# Mutating an antibody Fv against the archaeal protein AKJ54_00065

The target was the archaeal UPF0248 protein AKJ54_00065: MGPKDVLDKLKWHPDYEIDKAKVKIVHRGKTKSQRTIRGENILELGSGFMKIRRGNKTVKIPYHRVLKIENSKGVIWRKES

The starting Fv, numbered sequentially along each chain, was: VH: QVQLQESGPGLVKPSETLSLTCTVSGFSSDPSIFHWVRQAPGKGLEWLGVINTEGNTRYNTPFTSRLTISVDTSKNQFSLKLSSVTAADTAVYYCARENFRYFDHWGQGTLVTVSS VL: EIVLTQSPDFQSVTPKEKVTITCRASQSVSAALHWYQQKPDQSPKLLIKHIDISASGIPSRFSGSGSGTDFTLTINSLEAEDAATYYCQQTKPWPLTFGQGTKLEIK

This is the structural model for those sequences.
Amino acid sequence: MGPKDVLDKLKWHPDYEIDKAKVKIVHRGKTKSQRTIRGENILELGSGFMKIRRGNKTVKIPYHRVLKIENSKGVIWRKES
Amino acid sequence: QVQLQESGPGLVKPSETLSLTCTVSGFSSDPSIFHWVRQAPGKGLEWLGVINTEGNTRYNTPFTSRLTISVDTSKNQFSLKLSSVTAADTAVYYCARENFRYFDHWGQGTLVTVSS
Amino acid sequence: EIVLTQSPDFQSVTPKEKVTITCRASQSVSAALHWYQQKPDQSPKLLIKHIDISASGIPSRFSGSGSGTDFTLTINSLEAEDAATYYCQQTKPWPLTFGQGTKLEIK
């Protein structure tokens, strides 16, 4: 089960459970820094990318950059190492 | 391509139950959240409620005592029942599919008139 | 419940003009603000999703903008076929709500 599948399950819930999620990603580029995306900033779940709102811009994040998904109850998905 | 079609009686008597079905065809993905919205003649859009394919529902506050939304996944249908109707329930009723917060497909709508 | 107030309620406009419709939310709705077009005797049609993202097949003359509580739908060069009623919708908290609508007519 990949990160898209987990996010889709949260998206389809009438209580908008995806808004309660935090998605940790590897920052794009030369450094191995990590970033946390709040679920409420996710605008679309595409087949290979999710679209997020970052400030006044929309950016695409490939699912392979996702390290962890968690909500108020804990970690609900983690990339295997 | 996803298509939605409302069906049901166009005329309902006061105090009776309005019953509609939305049939979903032409799947292009697996979104599983569907809404009912109505529009009284010459008026704006009013959200009634939502259902997912697991049967989880939410209803707009004024309708919680009268509204039931249900799903039959074997027939790709979801239904609306609104009890104890009055003339104020006369409207065009739409079903719609949600794709991540917005409604990307709407049925054509069906007019239901509440009259003696 | 979040109230969406659109302005104006009605506007008679000349083709080729720029038209601006506003939607004000009683509380922040984040990016969960969408715009629909409804032509007479038709179902609503999605125009703009998530503030400023055009739906598939929507002419480039339509654009959205805004943030927080104040949102705008802009038609940069009105065509006769754009005569319709326009609704904003918020989908952040339940219940989902629509603005009261803005009706555009062609002079």
């Amino acid at each position: 089960m990949g990160p898209k599948d987990v996010l889709d399950k949260l998206k389809w819930h009438p209580d908008y459970e995806i808004d309660k999620a935090k998605v940790k990603i590897v920052h794009r580029g030369k450094t191995k820094s990590q970033r946390t995306i709040r679920g409420e900033n996710i605008l679309e779940l595409g087949s290979g990318f999710m679209k997020i709102r970052r400030g006044n811009k929309t950016v695409k994040i490939p699912y392979h950059r996702v390290l962890k998904i968690e909500n108020s109850k804990g970690v609900i998905w983690r990339k295997e190492s | 391509q996803v298509q939605l079609q409302e069906s049901g009686p166009g005329l309902v008597k006061p105090s009776e139950t309005l019953s509609l079905t939305c049939t979903v065809s032409g799947f292009s993905s697996d979104p599983s959240i569907f809404h009912w919205v109505r529009q009284a003649p010459g008026k704006g859009l009013e959200w009634l409620g939502v259902i997912n394919t697991e049967g989880n529902t939410r209803y707009n506050t004024p309708f919680t005592s009268r509204l039931t939304i249900s799903v039959d996944t074997s027939k790709n249908q979801f239904s609306l029942k609104l009890s104890s109707v009055t003339a104020a329930d006369t409207a065009v009723y739409y079903c719609a599919r949600e794709n991540f917060r917005y409604f990307d497909h709407w049925g054509q709508g069906t007019l239901v008139t509440v009259s003696s | 419940e979040i109230v969406l107030t659109q302005s104006p309620d009605f506007q008679s406009v000349t083709p080729k003009e720029k038209v601006t419709i506003t939607c004000r939310a009683s509380q922040s709705v984040s990016a969960a603000l969408h715009w629909y077009q409804q032509k007479p005797d038709q179902s609503p049609k999605l125009l703009i999703k998530h503030i400023d993202i055009s739906a598939s097949g929507i002419p480039s003359r339509f654009s959205g903008s805004g943030s927080g509580t104040d949102f705008t739908l802009t038609i940069n060069s009105l065509e006769a076929e754009d005569a319709a009623t326009y609704y904003c919708q918020q989908t952040k908290p339940w219940p989902l709500t629509f603005g009261q609508g803005t009706k555009l007519e062609i002079k």

Every structure and ranking here came from computation, and none was measured in an experiment.

1. Light S30Y ranked about level with the parent sequence. The serine in CDR-L1 had only grazed target Glu40, whereas tyrosine reached target Asn41, lying against it and forming a hydrogen bond. The extra contact brought no predicted advantage.

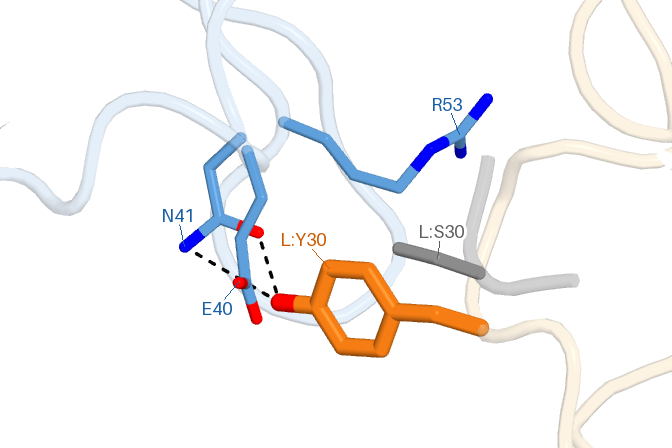
Light S30Y beside target Glu40, Asn41 and Arg53, with the old side chain gray, the new one orange and target residues blue. Each close-up shows one of several predicted models, with close polar atoms joined by dashes; the text counts only contacts that most of the models share.

2. Heavy F100I left the ranking essentially unchanged. Phenylalanine in CDR-H3 had covered target Lys11, Ile18, Ile42, Leu43, Glu44 and Leu45, and isoleucine kept all but Ile18. Elsewhere, light Ile53 settled against target Leu43, and heavy Asp30 left target Trp12. This largely hydrophobic patch apparently did not require an aromatic ring.

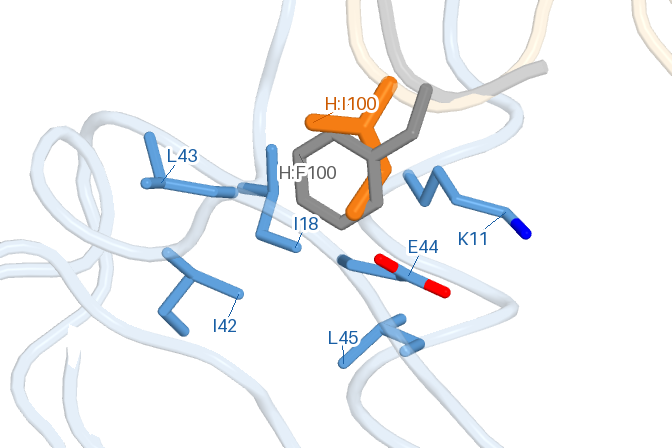
Heavy F100I among target Lys11, Ile18 and Ile42 through Leu45.

3. With heavy N99F, the design ranked neither higher nor lower. This CDR-H3 position gave up a hydrogen bond to target Lys11 and laid its new ring against target Trp12. The polar loss and nonpolar gain may have offset each other.

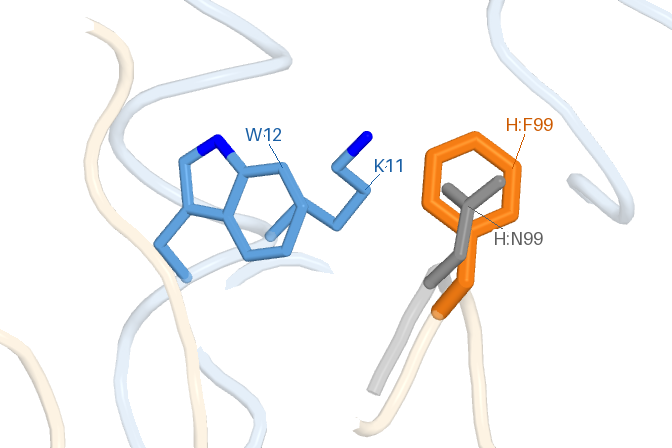
Heavy N99F near target Lys11 and Trp12.

4. Light I53Y ranked alongside the parent sequence. Isoleucine in CDR-L2 had skimmed target Leu43, while tyrosine rested against target Leu43, Arg53 and Thr58 and hydrogen-bonded to the Lys57 backbone. The Fv also shifted: heavy Val50 and Asn52 met target Trp12, and heavy Glu98 formed a salt bridge with target Lys11. However, heavy Asp30, Asn56 and Arg58 lost target Trp12, Pro14 and Asp15, respectively, perhaps cancelling those gains.

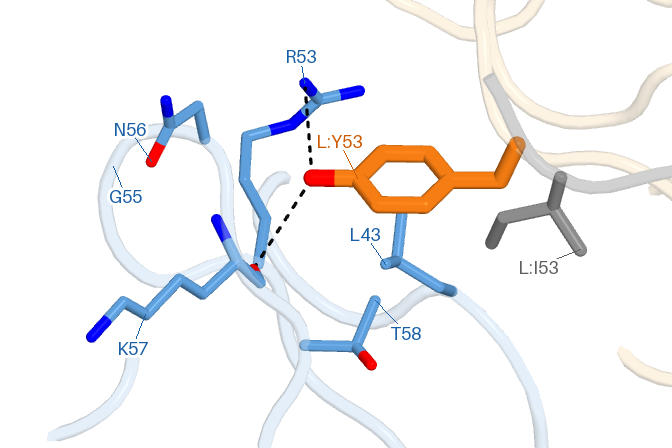
Light I53Y with target Leu43, Arg53, Lys57 and Thr58.

5. Light A31Y made little difference to the ranking. Alanine in CDR-L1 had sat at the fringe of target Leu43 and Arg53. Tyrosine made fuller contact with that arginine, a common partner for aromatic rings, while heavy Asp30 slipped off target Trp12.

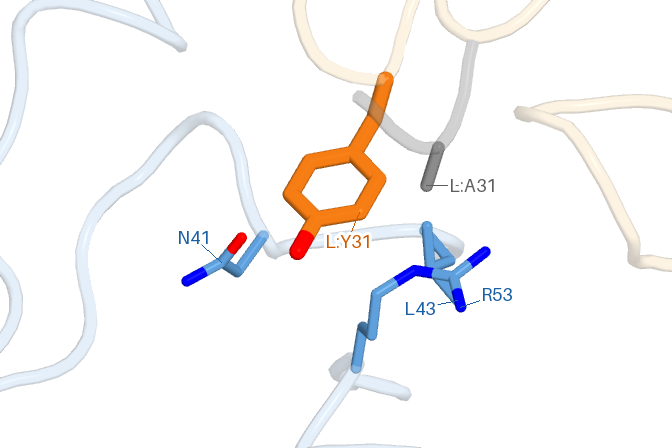
Light A31Y beside target Asn41, Leu43 and Arg53.

6. The ranking held steady with heavy D30W. Aspartate in CDR-H1 had leaned on target Trp12, but the much larger tryptophan found no lasting partner. This suggested that the original contact contributed little.

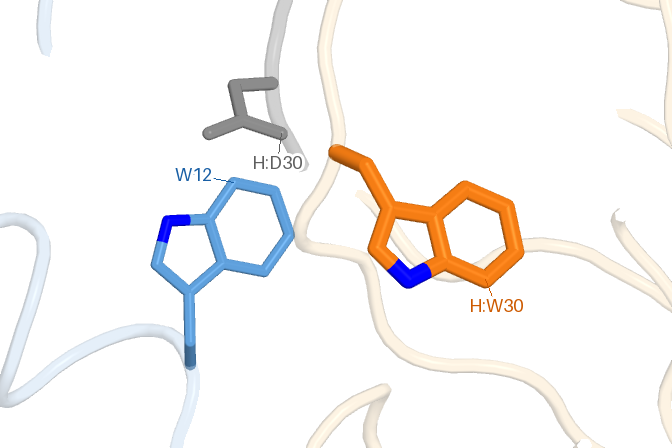
Heavy D30W and target Trp12.

7. Heavy S32W ranked about the same as the parent sequence. Serine in CDR-H1 had brushed target Trp12, whereas tryptophan made no consistent contact, and heavy Asp30 also parted from that target residue. Added bulk did not translate into added interface.

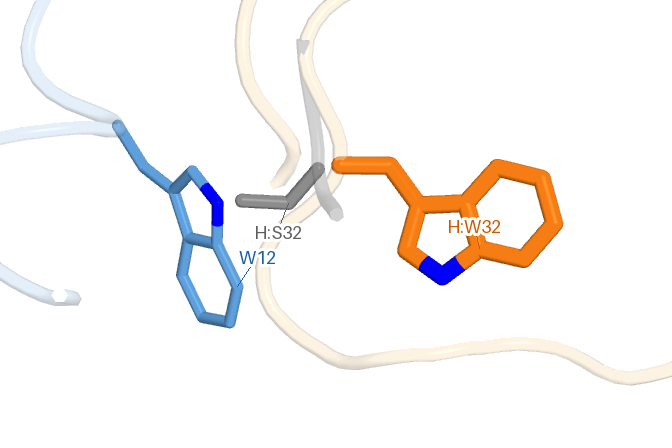
Heavy S32W and target Trp12.

8. Heavy P31F produced no real change in rank. Proline in CDR-H1 had been marginally in contact with target Trp12, and phenylalanine instead met target Asp8 and Lys9 as the Fv repositioned. Heavy Glu54 gained a salt bridge to target Lys9, heavy Val50 reached target Trp12, and light Ile53 reached target Leu43. Heavy Asp30, Asn56 and Arg58 lost the same contacts as in design 4, so this too looked like an even trade.

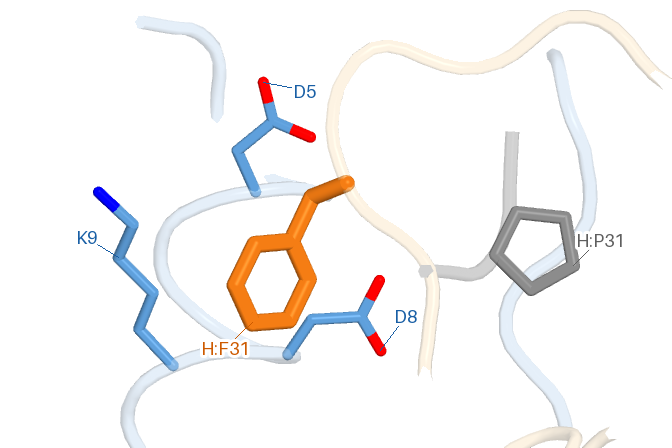
Heavy P31F near target Asp5, Asp8 and Lys9, with the old binder overlaid on the new pose.

9. The design carrying heavy S32M ranked on a par with the parent sequence. Methionine is flexible and often sits well against aromatic rings, but here it only grazed target Trp12, just as serine had.

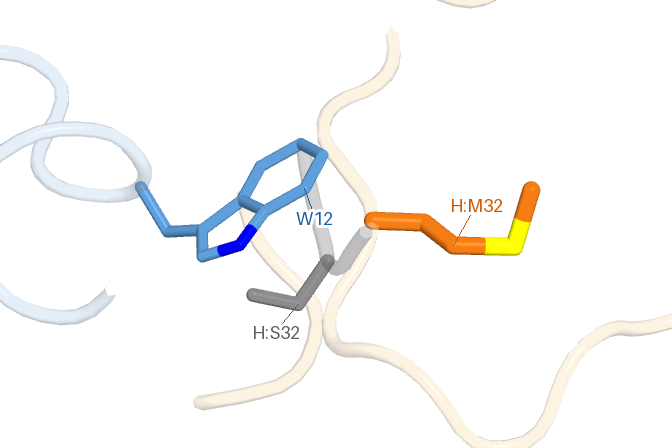
Heavy S32M and target Trp12.

10. Heavy D30G left the rank about where it was. Removing the side chain ended this position's contact with target Trp12. Together with design 6, this suggested that the aspartate was dispensable, since both the largest and smallest replacements were tolerated.

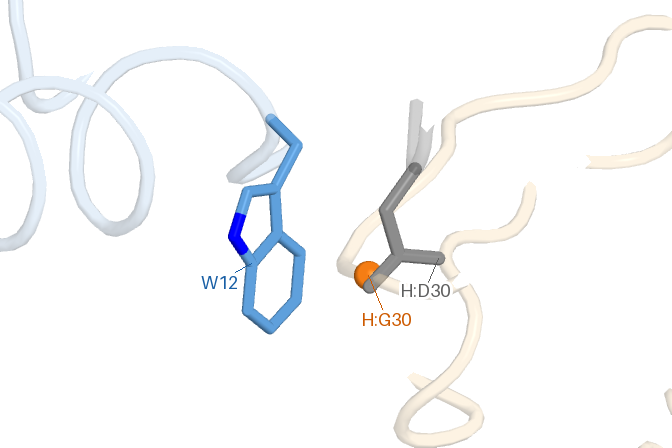
Heavy D30G and target Trp12.

11. For light I53H, the ranking was roughly a tie. Histidine replaced a faint contact with target Leu43 by a hydrogen bond to target Thr58, while heavy Asp30 lost target Trp12. As with tyrosine here, a new hydrogen bond was not enough, and the starting Fv remained the parent sequence.

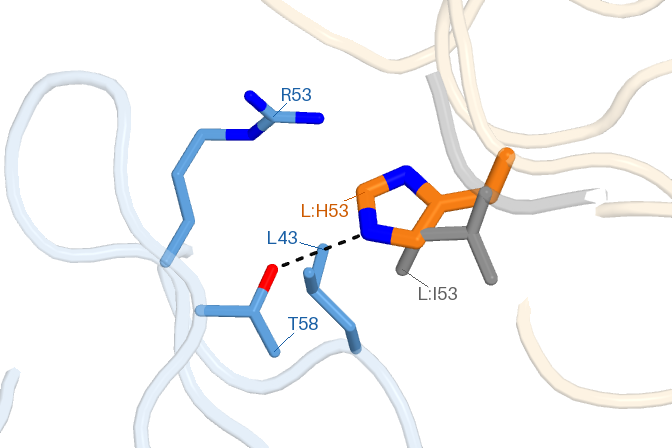
Light I53H beside target Leu43, Arg53 and Thr58.

12. Heavy F100L ranked higher and became the parent sequence. Leucine kept target Lys11, Ile18, Ile42, Leu43 and Glu44, giving up only Leu45. Around target Trp12, the heavy Pro31 backbone gained a hydrogen bond and heavy Asn99 moved into contact as heavy Asp30 withdrew. Isoleucine, which is the same size, had lost target Ile18 and brought no benefit, so shape probably mattered. Leucine branches farther from the backbone, which may have fitted the patch while letting nearby loops settle.

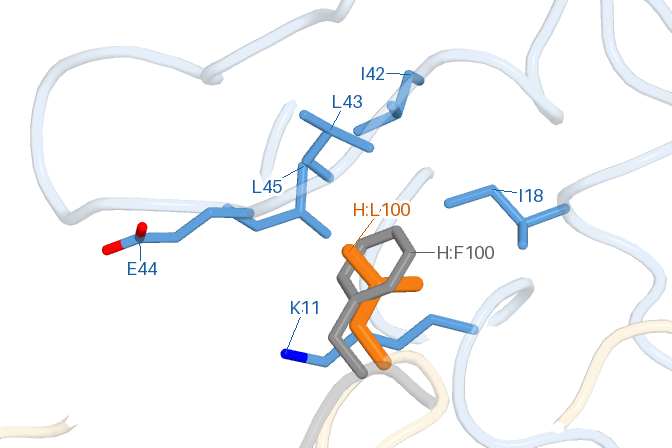
Heavy F100L among target Lys11, Ile18 and Ile42 through Leu45.

13. Heavy N52L ranked lower than the new parent sequence and was dropped. Like asparagine, leucine in CDR-H2 lay against target Pro14, so the cost seemed to arise elsewhere. The heavy Pro31 backbone lost its hydrogen bond to target Trp12, heavy Asn56 left target Pro14, and heavy Leu100 left target Leu43. New packing and a hydrogen bond between heavy Glu98 and target Tyr16 evidently did not compensate.

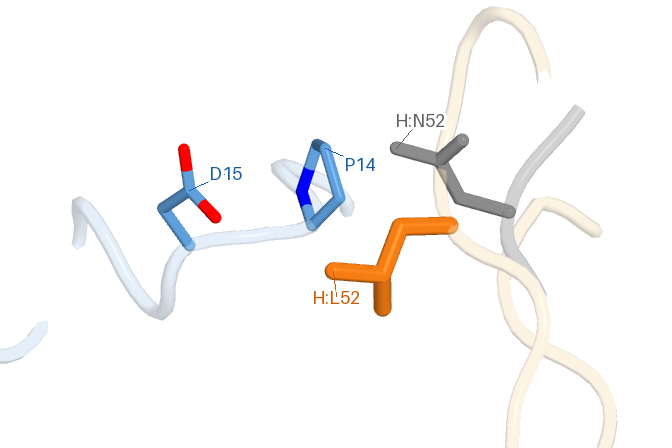
Heavy N52L near target Pro14 and Asp15, with the old binder overlaid on the new pose.

14. With heavy S32E, the design ranked lower, and the parent sequence stood. Glutamate, like serine, hardly reached target Trp12, but that residue lost its hydrogen bond to heavy Pro31 and its contact with heavy Asn99. Heavy Asn52 met it instead, and heavy Pro31 touched target Asp8. Tryptophan and methionine had been tolerated here, albeit in the earlier parent sequence, so negative charge seemed a likelier cause than size.

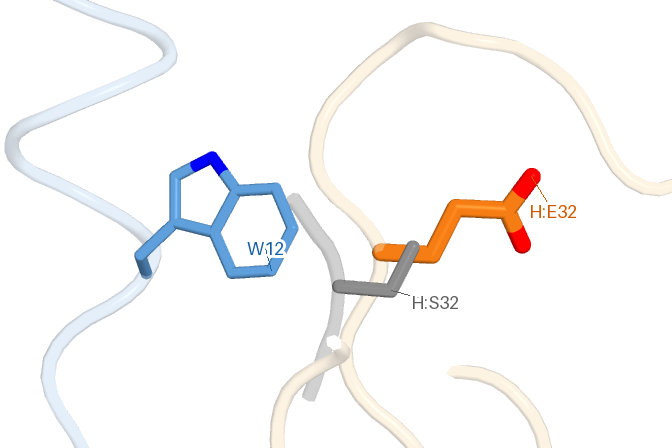
Heavy S32E and target Trp12.

15. Light A31I moved the design higher in rank and was carried forward with heavy F100L. Where alanine had skimmed target Leu43 and Arg53, isoleucine nestled against target Glu40, Asn41 and Arg53. Heavy Asn52 and Arg101 gained hydrogen bonds to the backbones of target Trp12 and Gly39, respectively. Light Pro93 met target Tyr16, although heavy Asn99 left target Trp12. A compact, branched side chain may have suited the carbon portions of the neighboring polar residues better than tyrosine, which had engaged only target Arg53 in the earlier parent sequence.

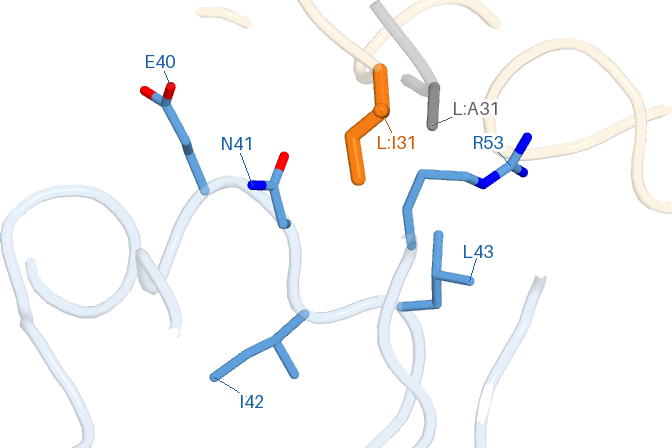
Light A31I beside target Glu40 through Leu43 and Arg53.

16. Heavy N56E ranked much like the parent sequence and was not kept. Both side chains at this CDR-H2 position rested on target Pro14, and heavy Arg58 joined that contact in the mutant. The added charge found no salt-bridge partner on the target, which may explain the flat result.

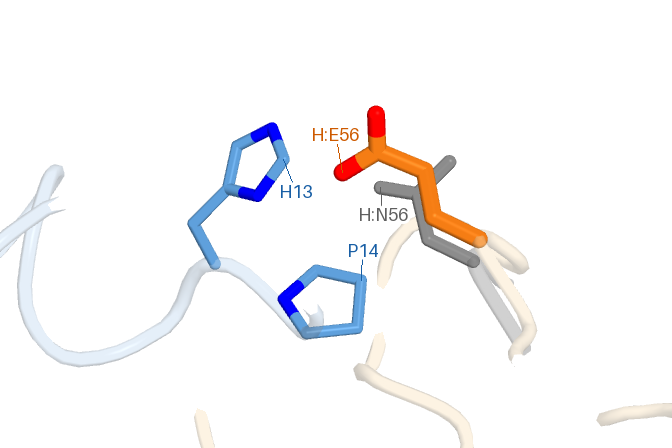
Heavy N56E near target His13 and Pro14.

17. Light W94L ranked higher than the parent sequence and was retained. Tryptophan in CDR-L3 had lain against target Pro14, whereas leucine engaged target Tyr16, which light Pro93 released. Heavy Arg58 took up contact with target Pro14, and target Glu40 gained both packing from heavy Arg101 and a salt bridge from light Lys92. The smaller side chain may have given these neighbors room to close in.

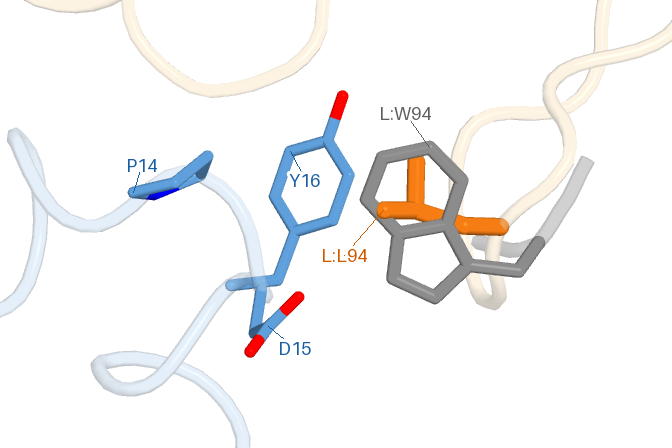
Light W94L beside target Pro14, Asp15 and Tyr16.

The best design combined heavy F100L, light A31I and light W94L. It ranked far higher than the starting Fv, and its interface was predicted with confidence.

Its sequence was: VH: QVQLQESGPGLVKPSETLSLTCTVSGFSSDPSIFHWVRQAPGKGLEWLGVINTEGNTRYNTPFTSRLTISVDTSKNQFSLKLSSVTAADTAVYYCARENLRYFDHWGQGTLVTVSS VL: EIVLTQSPDFQSVTPKEKVTITCRASQSVSIALHWYQQKPDQSPKLLIKHIDISASGIPSRFSGSGSGTDFTLTINSLEAEDAATYYCQQTKPLPLTFGQGTKLEIK

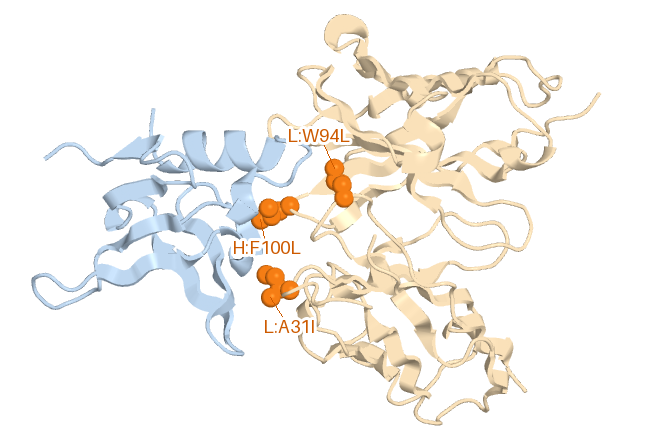
The final complex, with the target pale blue, the binder pale orange and the mutated side chains as orange spheres.

Against this target, the predictions favored medium-sized aliphatic side chains at three positions. Leucine at heavy 100 covered the patch around target Ile18, Ile42 and Leu43. Isoleucine at light 31 lay beside target Asn41, and leucine at light 94 joined light Leu96 against target Tyr16. Heavy Pro31 and Ile33 supplied further nonpolar contact at target Trp12.

Around these, the favored model kept charged and polar partners, though most were never varied. Heavy Arg101 formed a salt bridge with target Asp19 and hydrogen-bonded to the backbone of target Gly39, Glu40 and Ile42. Other salt bridges joined heavy Arg58 to target Asp15, light Lys92 to target Glu40, and light Asp52 to target Arg53. Heavy Asn52, Glu98 and Asn99 hydrogen-bonded to the target's Trp12 backbone, Tyr16 and Lys11, respectively.

The predictions disfavored leucine at heavy 52 and glutamate at heavy 32, both of which came with loss of the hydrogen bond between heavy Pro31 and target Trp12. Introducing an aromatic ring never raised the rank, even when it added contacts. Predicted binding benefited most from moderately sized hydrophobic side chains that left the surrounding polar contacts room to form.